Q: The target is PtuB, the HNH endonuclease effector of the retron Ec78 anti-phage system from Snodgrassella.

Target sequence: MRYIKRTAQMSCLNDARQNYSNWKEFKKENPSAYDSIIAQLINMQNGLCAYCECKLKKDYHVEHFRCRDQFPQNEFDWNNLFASCNNSDHCGRYKDDAKTDKYHIEDLLKPDIEADNPRKYFTNIPQGLIKINSNLTDREKDRALETLKVLNLNEKNLANRRKKSFATYLSCLQIIEKEKDFQRIIDMLEGTKYDDGFYSILESMLTPSNE

Starting minibinder: MSLSKIREYAIKTLEKLAKLVKKMGVDDEPLEIIEEYIEQAKNSDDSDTIAELVPEALFKVVEVIRRQRRRRR

Structure prediction before any mutation:
């Protein structure tokens, strides 16, 4: 997870709140405004899923952090919206699945809140897992654990994708540090499908030593 | 790591990236992108913002170079 700097609310979201009874009706009746909202969310998130940081290409949705079923009053709140991948095994689809264990929304980290900045809570490790940082209160540790569980951010296939990205980004940094041939970086990122994302891995390699 | 140390490391890494990209003999656009990220690293007061600049520059530069190569095919 990466910290997300929330941009200003879009006027079309205000119009949607006034003109539609619910989000489902809005999406059905005004897909052009929906597309504008999700495009702004994706741009705000640098093209990455709000939770797992995978590159958002064609399979994504507007994610309600406070889900529509429990929080219908928040369904048009700009600050409640993210873009998420469509994977059913983690992130927004997993969180909102009826088969997922119950949780309290206050126990989840929200990636656009400065106090919830994921860099405080999480570290990427070479195995592709997310580890909880040690300099946390008991409440902060509990929230970090619940976030990993509810979003399933250490799901096996997701962890394997991060593991590959970790090895690739470490090699890219070594090429840069040693001032080697940039074409090696291009070839390496092409071979690993550099559009997978997970930019927090490379960011942590640049600032890892906040011991 | 202190804000000043994070800034120094980010700028040095971006300068090395620019040096590598310059050796490729590509158009000016990738170098202009890296210079914009260097200026942002110099002017930001937020260590999290600074830490993001290097990966963003790297992936954007790779994308631009690949796009230019596709246009030449």
């Amino acid at each position: 997870m990466r910290y997300i700097k929330r941009t200003a609310q879009m006027s079309c979201l205000n119009d949607a709140r006034q003109n539609y009874s619910n989000w489902k009706e809005f999406k059905k009746e005004n897909p052009s405004a929906y597309d504008s909202i999700i495009a702004q969310l994706i741009n705000m998130q640098n093209g990455l899923c709000a939770y797992c940081e995978c590159k958002l290409k064609k399979d994504y949705h507007v994610e309600h952090f406070r889900c529509r079923d429990q929080f219908p009053q928040n369904e048009f709140d700009w600050n409640n919206l993210f873009a998420s991948c469509n994977n059913s095994d983690h992130c927004g689809r997993y969180k909102d699945d009826a088969k997922t264990d119950k949780y309290h929304i206050e126990d989840l980290l929200k990636p656009d809140i400065e106090a919830d900045n994921p860099r405080k809570y999480f570290t990427n490790i070479p195995q592709g897992l997310i580890k909880i940082n040690s300099n946390l209160t008991d409440r902060e540790k509990d929230r970090a654990l619940e976030t990993l569980k509810v979003l399933n951010l250490n799901e096996k296939n997701l962890a394997n994708r991060r593991k590959k990205s970790f090895a690739t980004y470490l090699s890219c940094l070594q090429i840069i540090e040693k001032e080697k041939d940039f074409q090696r970086i291009i070839d390496m990122l092409e071979g690993t499908k550099y559009d997978d994302g997970f930019y927090s891995i490379l960011e942590s390699m640049l600032t890892p030593s906040n011991e | 790591m202190s804000l000043s140390k994070i800034r120094e490391y980010a700028i040095k890494t971006l300068e090395k990236l620019a040096k590598l990209v310059k050796k490729m003999g590509v158009d000016d656009e990738p170098l202009e992108i890296i210079e914009e990220y260097i200026e942002q690293a110099k002017n930001s007061d937020d260590s999290d913002t600074i830490a993001e600049l290097v990966p963003e520059a790297l992936f954007k530069v790779v994308e631009v170079i690949r796009r230019q190569r596709r246009r030449r095919r």

A: All structures here are predictions, and every effect on binding is computed from their interfaces rather than measured.

Q: What does A51R do? The binder's A51, in helix 3, only grazes the target's R119, E203, L206 and T207.

A: The calculation favors it, and it becomes the template. R51 packs against the target's R119 and E203. Its longer reach, and perhaps attraction to E203, seem to outweigh the like charge of R119.

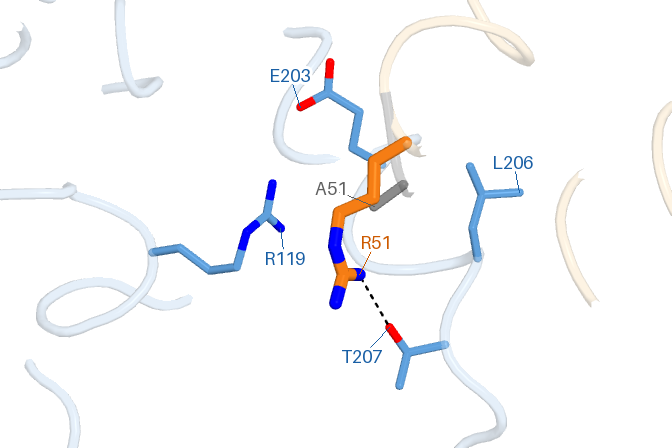
A51R near the target's R119, E203, L206 and T207, with the old side chain gray, the new one orange and target residues blue. In every panel, a dashed line is a polar contact in that particular model; the text follows the consensus of the predictions, so the two can differ.

Q: How about R51S with F59L? Besides R51's contacts, this involves F59 in helix 3, which rests on the target's Y169, L189, D195 and Y199.

A: This variant is expected to be a far weaker binder. S51 hydrogen-bonds to the target's R119, while L59 keeps only Y199. Both smaller side chains give up packing, so either could be responsible.

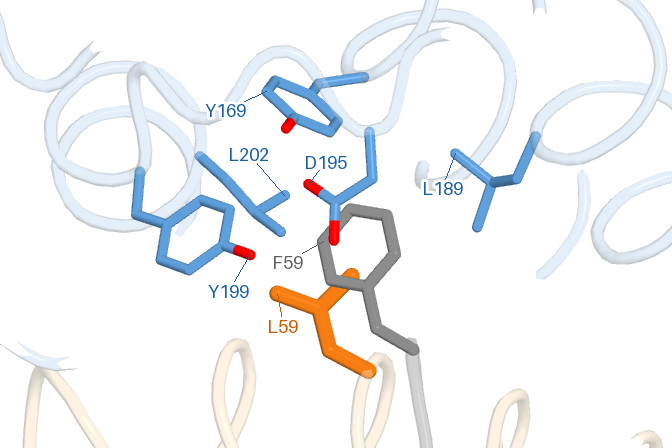
F59L beside the target's Y169, L189, D195 and Y199.

Q: And L17V with M24Y, in helix 1? Both original residues touch the target's F182, and M24 also meets I186.

A: The pair underperforms in silico. V17 trades the target's F182 for I176. Y24 adds a hydrogen bond to the target's Q183, but the binder's R69 loses its own bond there. Either exchange might explain the decline.

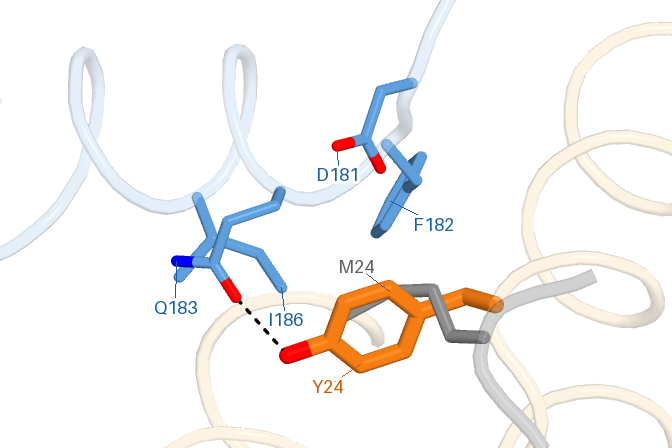
M24Y beside the target's F182, Q183 and I186.

Q: What about R51N with V54Q? R51 lies against the target's R119 and E203, and V54 against L206.

A: The calculation strongly disfavors them and finds no reliable binding arrangement. Losing arginine's reach or putting a polar amide against leucine could each be costly.

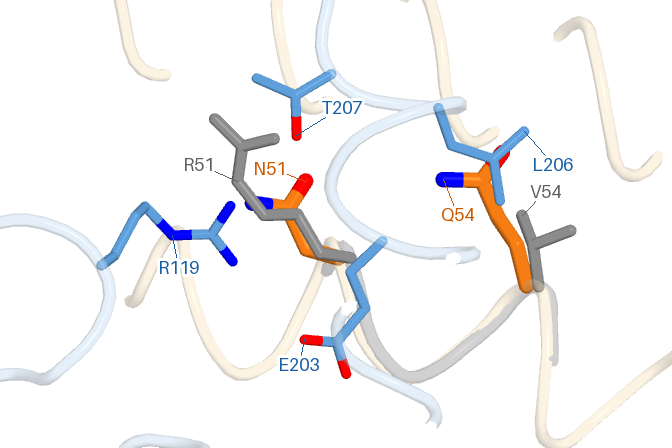
R51N and V54Q near the target's R119, E203 and L206.

Q: In helix 1, L20 touches the target's I175, I176, E179, K180 and F182. What follows from L20M?

A: It is expected to be a stronger binder and becomes the template. M20 keeps those neighbors except K180, and the binder's R66 regains contact with the target's E190. Flexible, unbranched methionine may fit this mostly hydrophobic patch more comfortably.

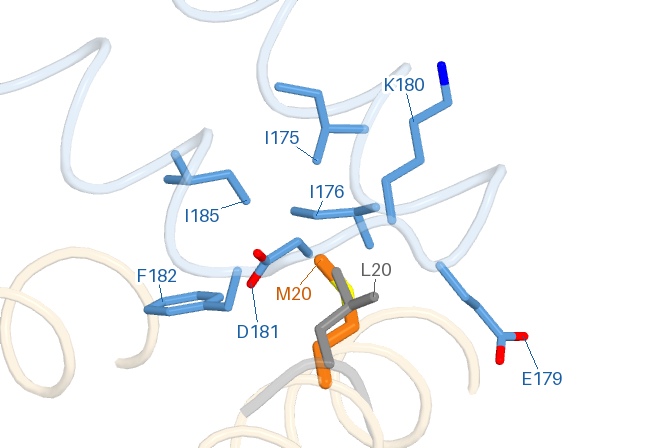
L20M among the target's I175, I176, E179 and F182.

Q: P55, in helix 3, sits against the target's L202. How does P55Q fare?

A: It is much less likely to bind, by the model, which cannot place it with confidence. A compact nonpolar ring probably suits this spot better than a longer polar chain.

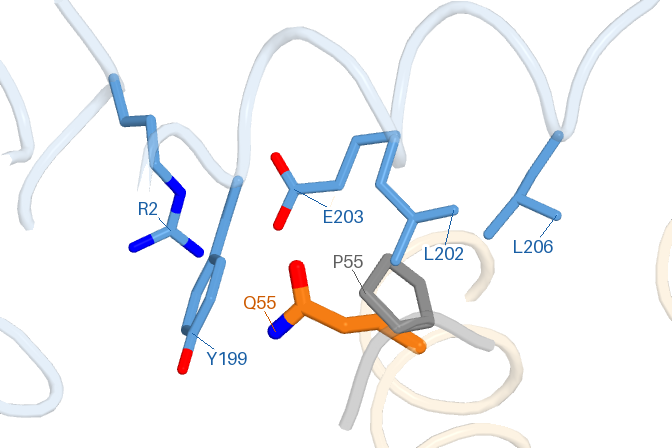
P55Q near the target's Y199, L202, E203 and L206.

Q: What happens with L17N? In the template, L17 contacts the target's I176 and F182.

A: In silico, it underperforms badly. N17 still touches the target's F182 but loses I176, and its amide is probably a poor match for such oily neighbors.

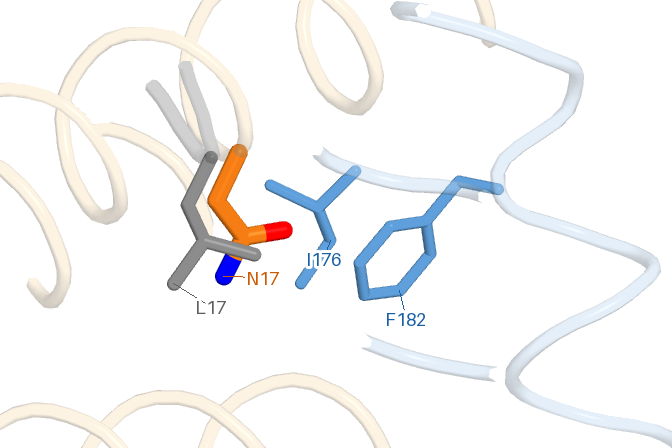
L17N beside the target's I176 and F182.

Q: And L58M, where the helix 3 leucine leans on the target's F182?

A: The calculation shows no real preference, so the template stays. M58 meets the target's C172 and I185 instead, apparently swapping one hydrophobic contact for others of similar worth.

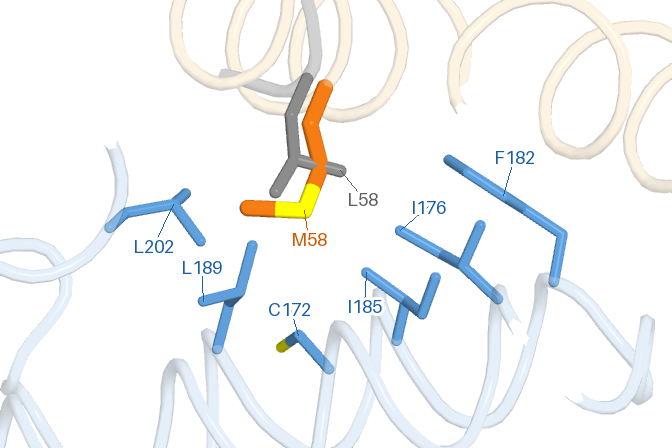
L58M near the target's C172, F182 and I185.

Q: Consider D48N with F59V. D48 hydrogen-bonds to the target's N117 and forms a salt bridge with R119, while F59 covers Y169, L189 and Y199.

A: By the model, this variant is less likely to bind. N48 just rests on the target's Y3, and V59 scarcely reaches K55 and Y199. The missing charge and the missing ring are both plausible causes.

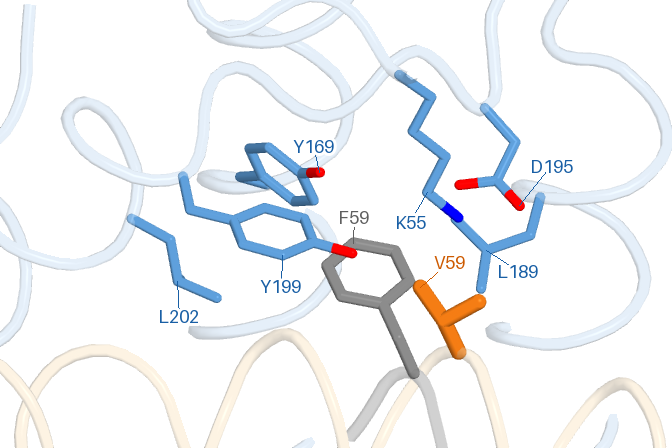
F59V near the target's K55, Y169, L189 and Y199.

Q: V21, in helix 1, also touches the target's F182. What does V21W do?

A: A much weaker binder is expected. W21 still meets the target's F182, but the binder's L58 and V62 lose it, and V62 loses I186 too. The bulky ring seems to crowd helix 3 off this patch.

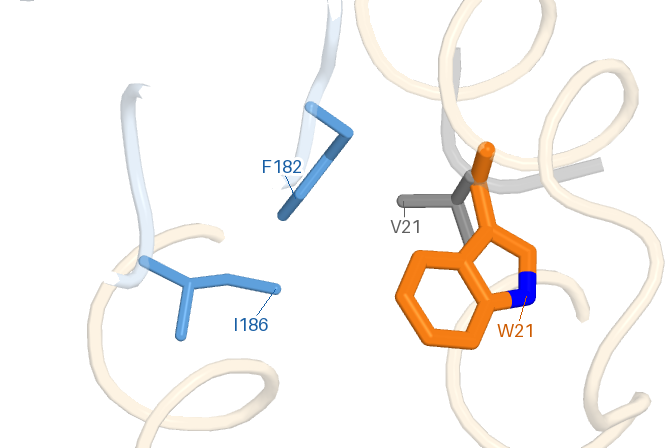
V21W beside the target's F182 and I186.

Q: What about M1V with Y9H? M1, at the binder's N-terminus, touches the target's T207 and P208, and Y9 in helix 1 touches P208.

A: Together they outperform the template in silico, and both are carried forward. Each still contacts the target's P208, while H9 also packs against L206 and hydrogen-bonds to its backbone. That bond may help, though this variant cannot separate the changes.

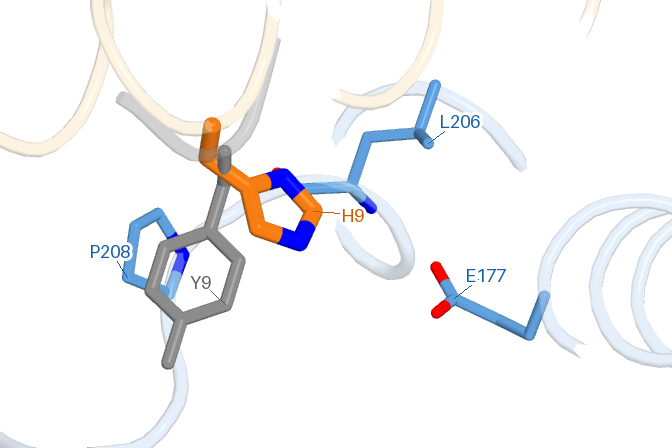
Y9H near the target's E177, L206 and P208.

Q: How does L17F compare, given that L17 spans the target's I176 and F182?

A: It is disfavored by the calculation. F17 keeps the target's I176 but loses F182. Like valine and asparagine, it fails to reach both, suggesting that leucine's shape matters as well as its hydrophobicity.

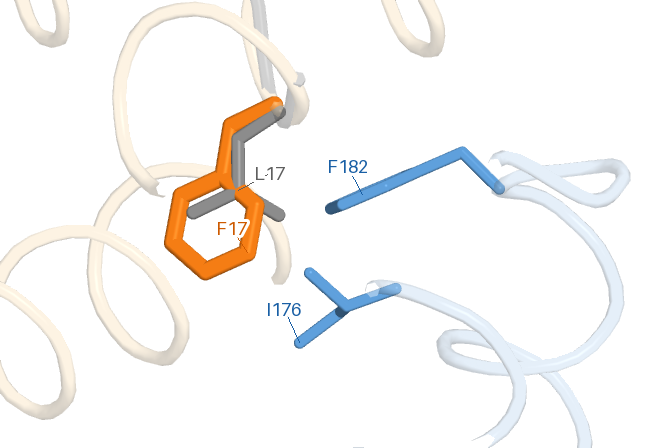
L17F beside the target's I176 and F182.

Q: And H9F? H9 lies against the target's L206 and P208 and bonds to the L206 backbone.

A: This is expected to be a weaker binder. F9 packs against the target's L206, T207 and P208, but its ring cannot make that hydrogen bond, which suggests the bond is worth more than extra packing.

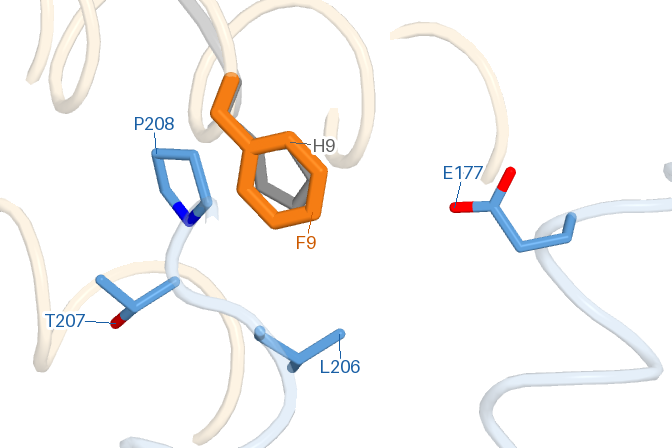
H9F beside the target's L206, T207 and P208.

Q: K16, in helix 1, forms a salt bridge with the target's E177 and touches I176 and E179. What does K16Y do?

A: The model makes it far less likely to bind and yields no trustworthy complex. Tyrosine removes a positive charge from beside acidic residues, and its rigid ring may also fit poorly.

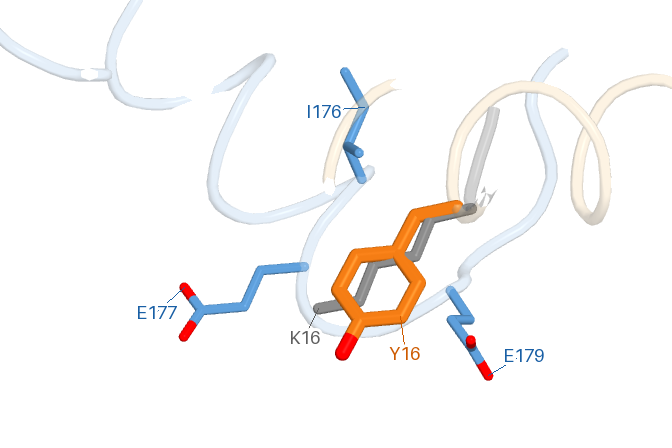
K16Y near the target's I176, E177 and E179.

Q: What about T49E with R69Q, in helix 3? T49 hydrogen-bonds to the target's K5, and R69 to Q183.

A: The variant performs about the same in silico and is not adopted. E49 finds no lasting partner, while Q69 preserves the bond to the target's Q183. The binder's M24 and E52 gain contacts that may offset the loss.

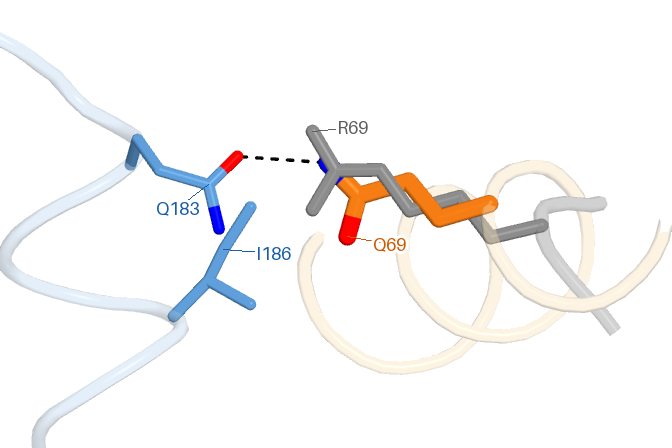
R69Q beside the target's Q183 and I186.

Q: And V1M with F59L? V1 touches the target's P208, and F59 lies on Y169, L189, D195 and Y199.

A: The calculation disfavors this pair. M1 only brushes the target's P208, and L59 touches Y194 and Y199 but leaves Y169 and L189. Every variant with an aliphatic residue at 59 falls behind, hinting that a ring matters, although each includes another change.

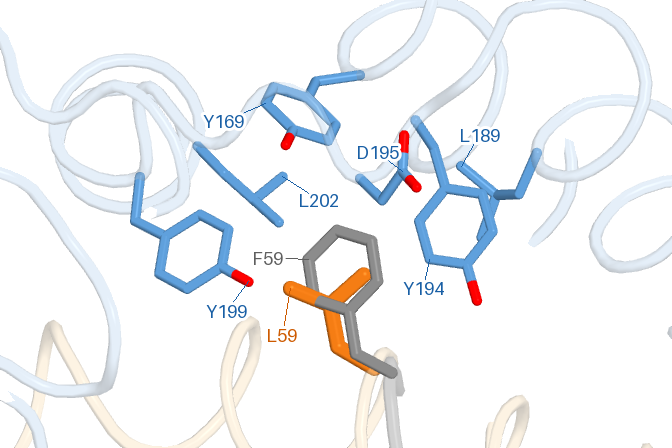
F59L near the target's Y169, L189, Y194 and Y199.

Q: How about E52Q with F59H? E52, in helix 3, forms a salt bridge with the target's R2 but sits near the like-charged E203. F59 has the same aromatic packing as before.

A: This variant is more likely to bind, by the model, and becomes the template. Q52 hydrogen-bonds to the target's R2 and the Y3 backbone, and packs against E203. H59 retains packing on the target's Y169, L189 and Y199 while hydrogen-bonding to K55 and Y169. Relieved repulsion and a ring with polar atoms could both contribute.

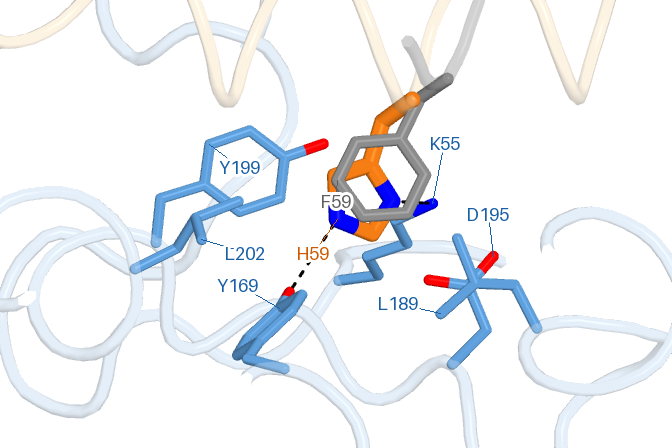
F59H among the target's K55, Y169, L189 and Y199.

Q: Which design is best overall?

A: That last one, carrying M1V, Y9H, L20M, A51R, E52Q and F59H. It is expected to be a far stronger binder than the starting design, and its interface is predicted with confidence.

Final sequence: VSLSKIREHAIKTLEKLAKMVKKMGVDDEPLEIIEEYIEQAKNSDDSDTIRQLVPEALHKVVEVIRRQRRRRR

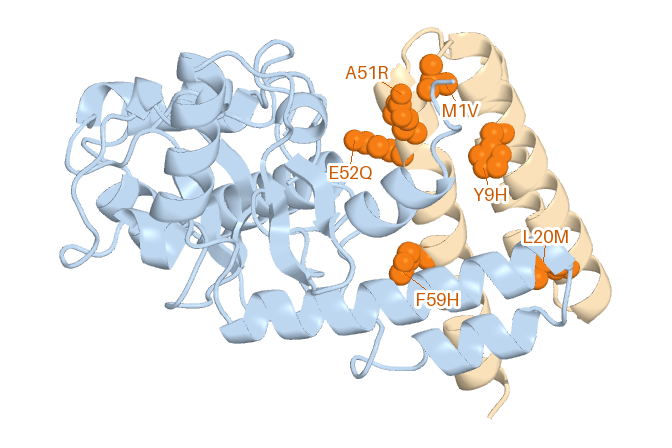
The final complex, with the target pale blue, the binder pale orange and side chains that differ from the start as orange spheres.

Q: What does this target want from a binder?

A: The predictions favor a close hydrophobic fit around the target's I176, F182 and I186. The binder supplies leucine at 17, methionine at 20 and a small valine at 21, supported by M24, V62 and leucine or methionine at 58. Its compact V54 and P55 cover the target's L206 and L202.

Around that core, the calculations favor lysine at binder position 16, near the target's E177 and E179, arginine at 51, and histidine at 9 to bond with the target's L206 backbone. With less certainty, because the changes come in pairs, they favor aspartate at 48 facing the target's R119, neutral glutamine at 52 between R2 and E203, and histidine at 59 against Y169.

They argue against bulk at binder position 21, reshaping 17, glutamine at 55, tyrosine at 16, phenylalanine at 9 and, probably, aliphatic residues at 59.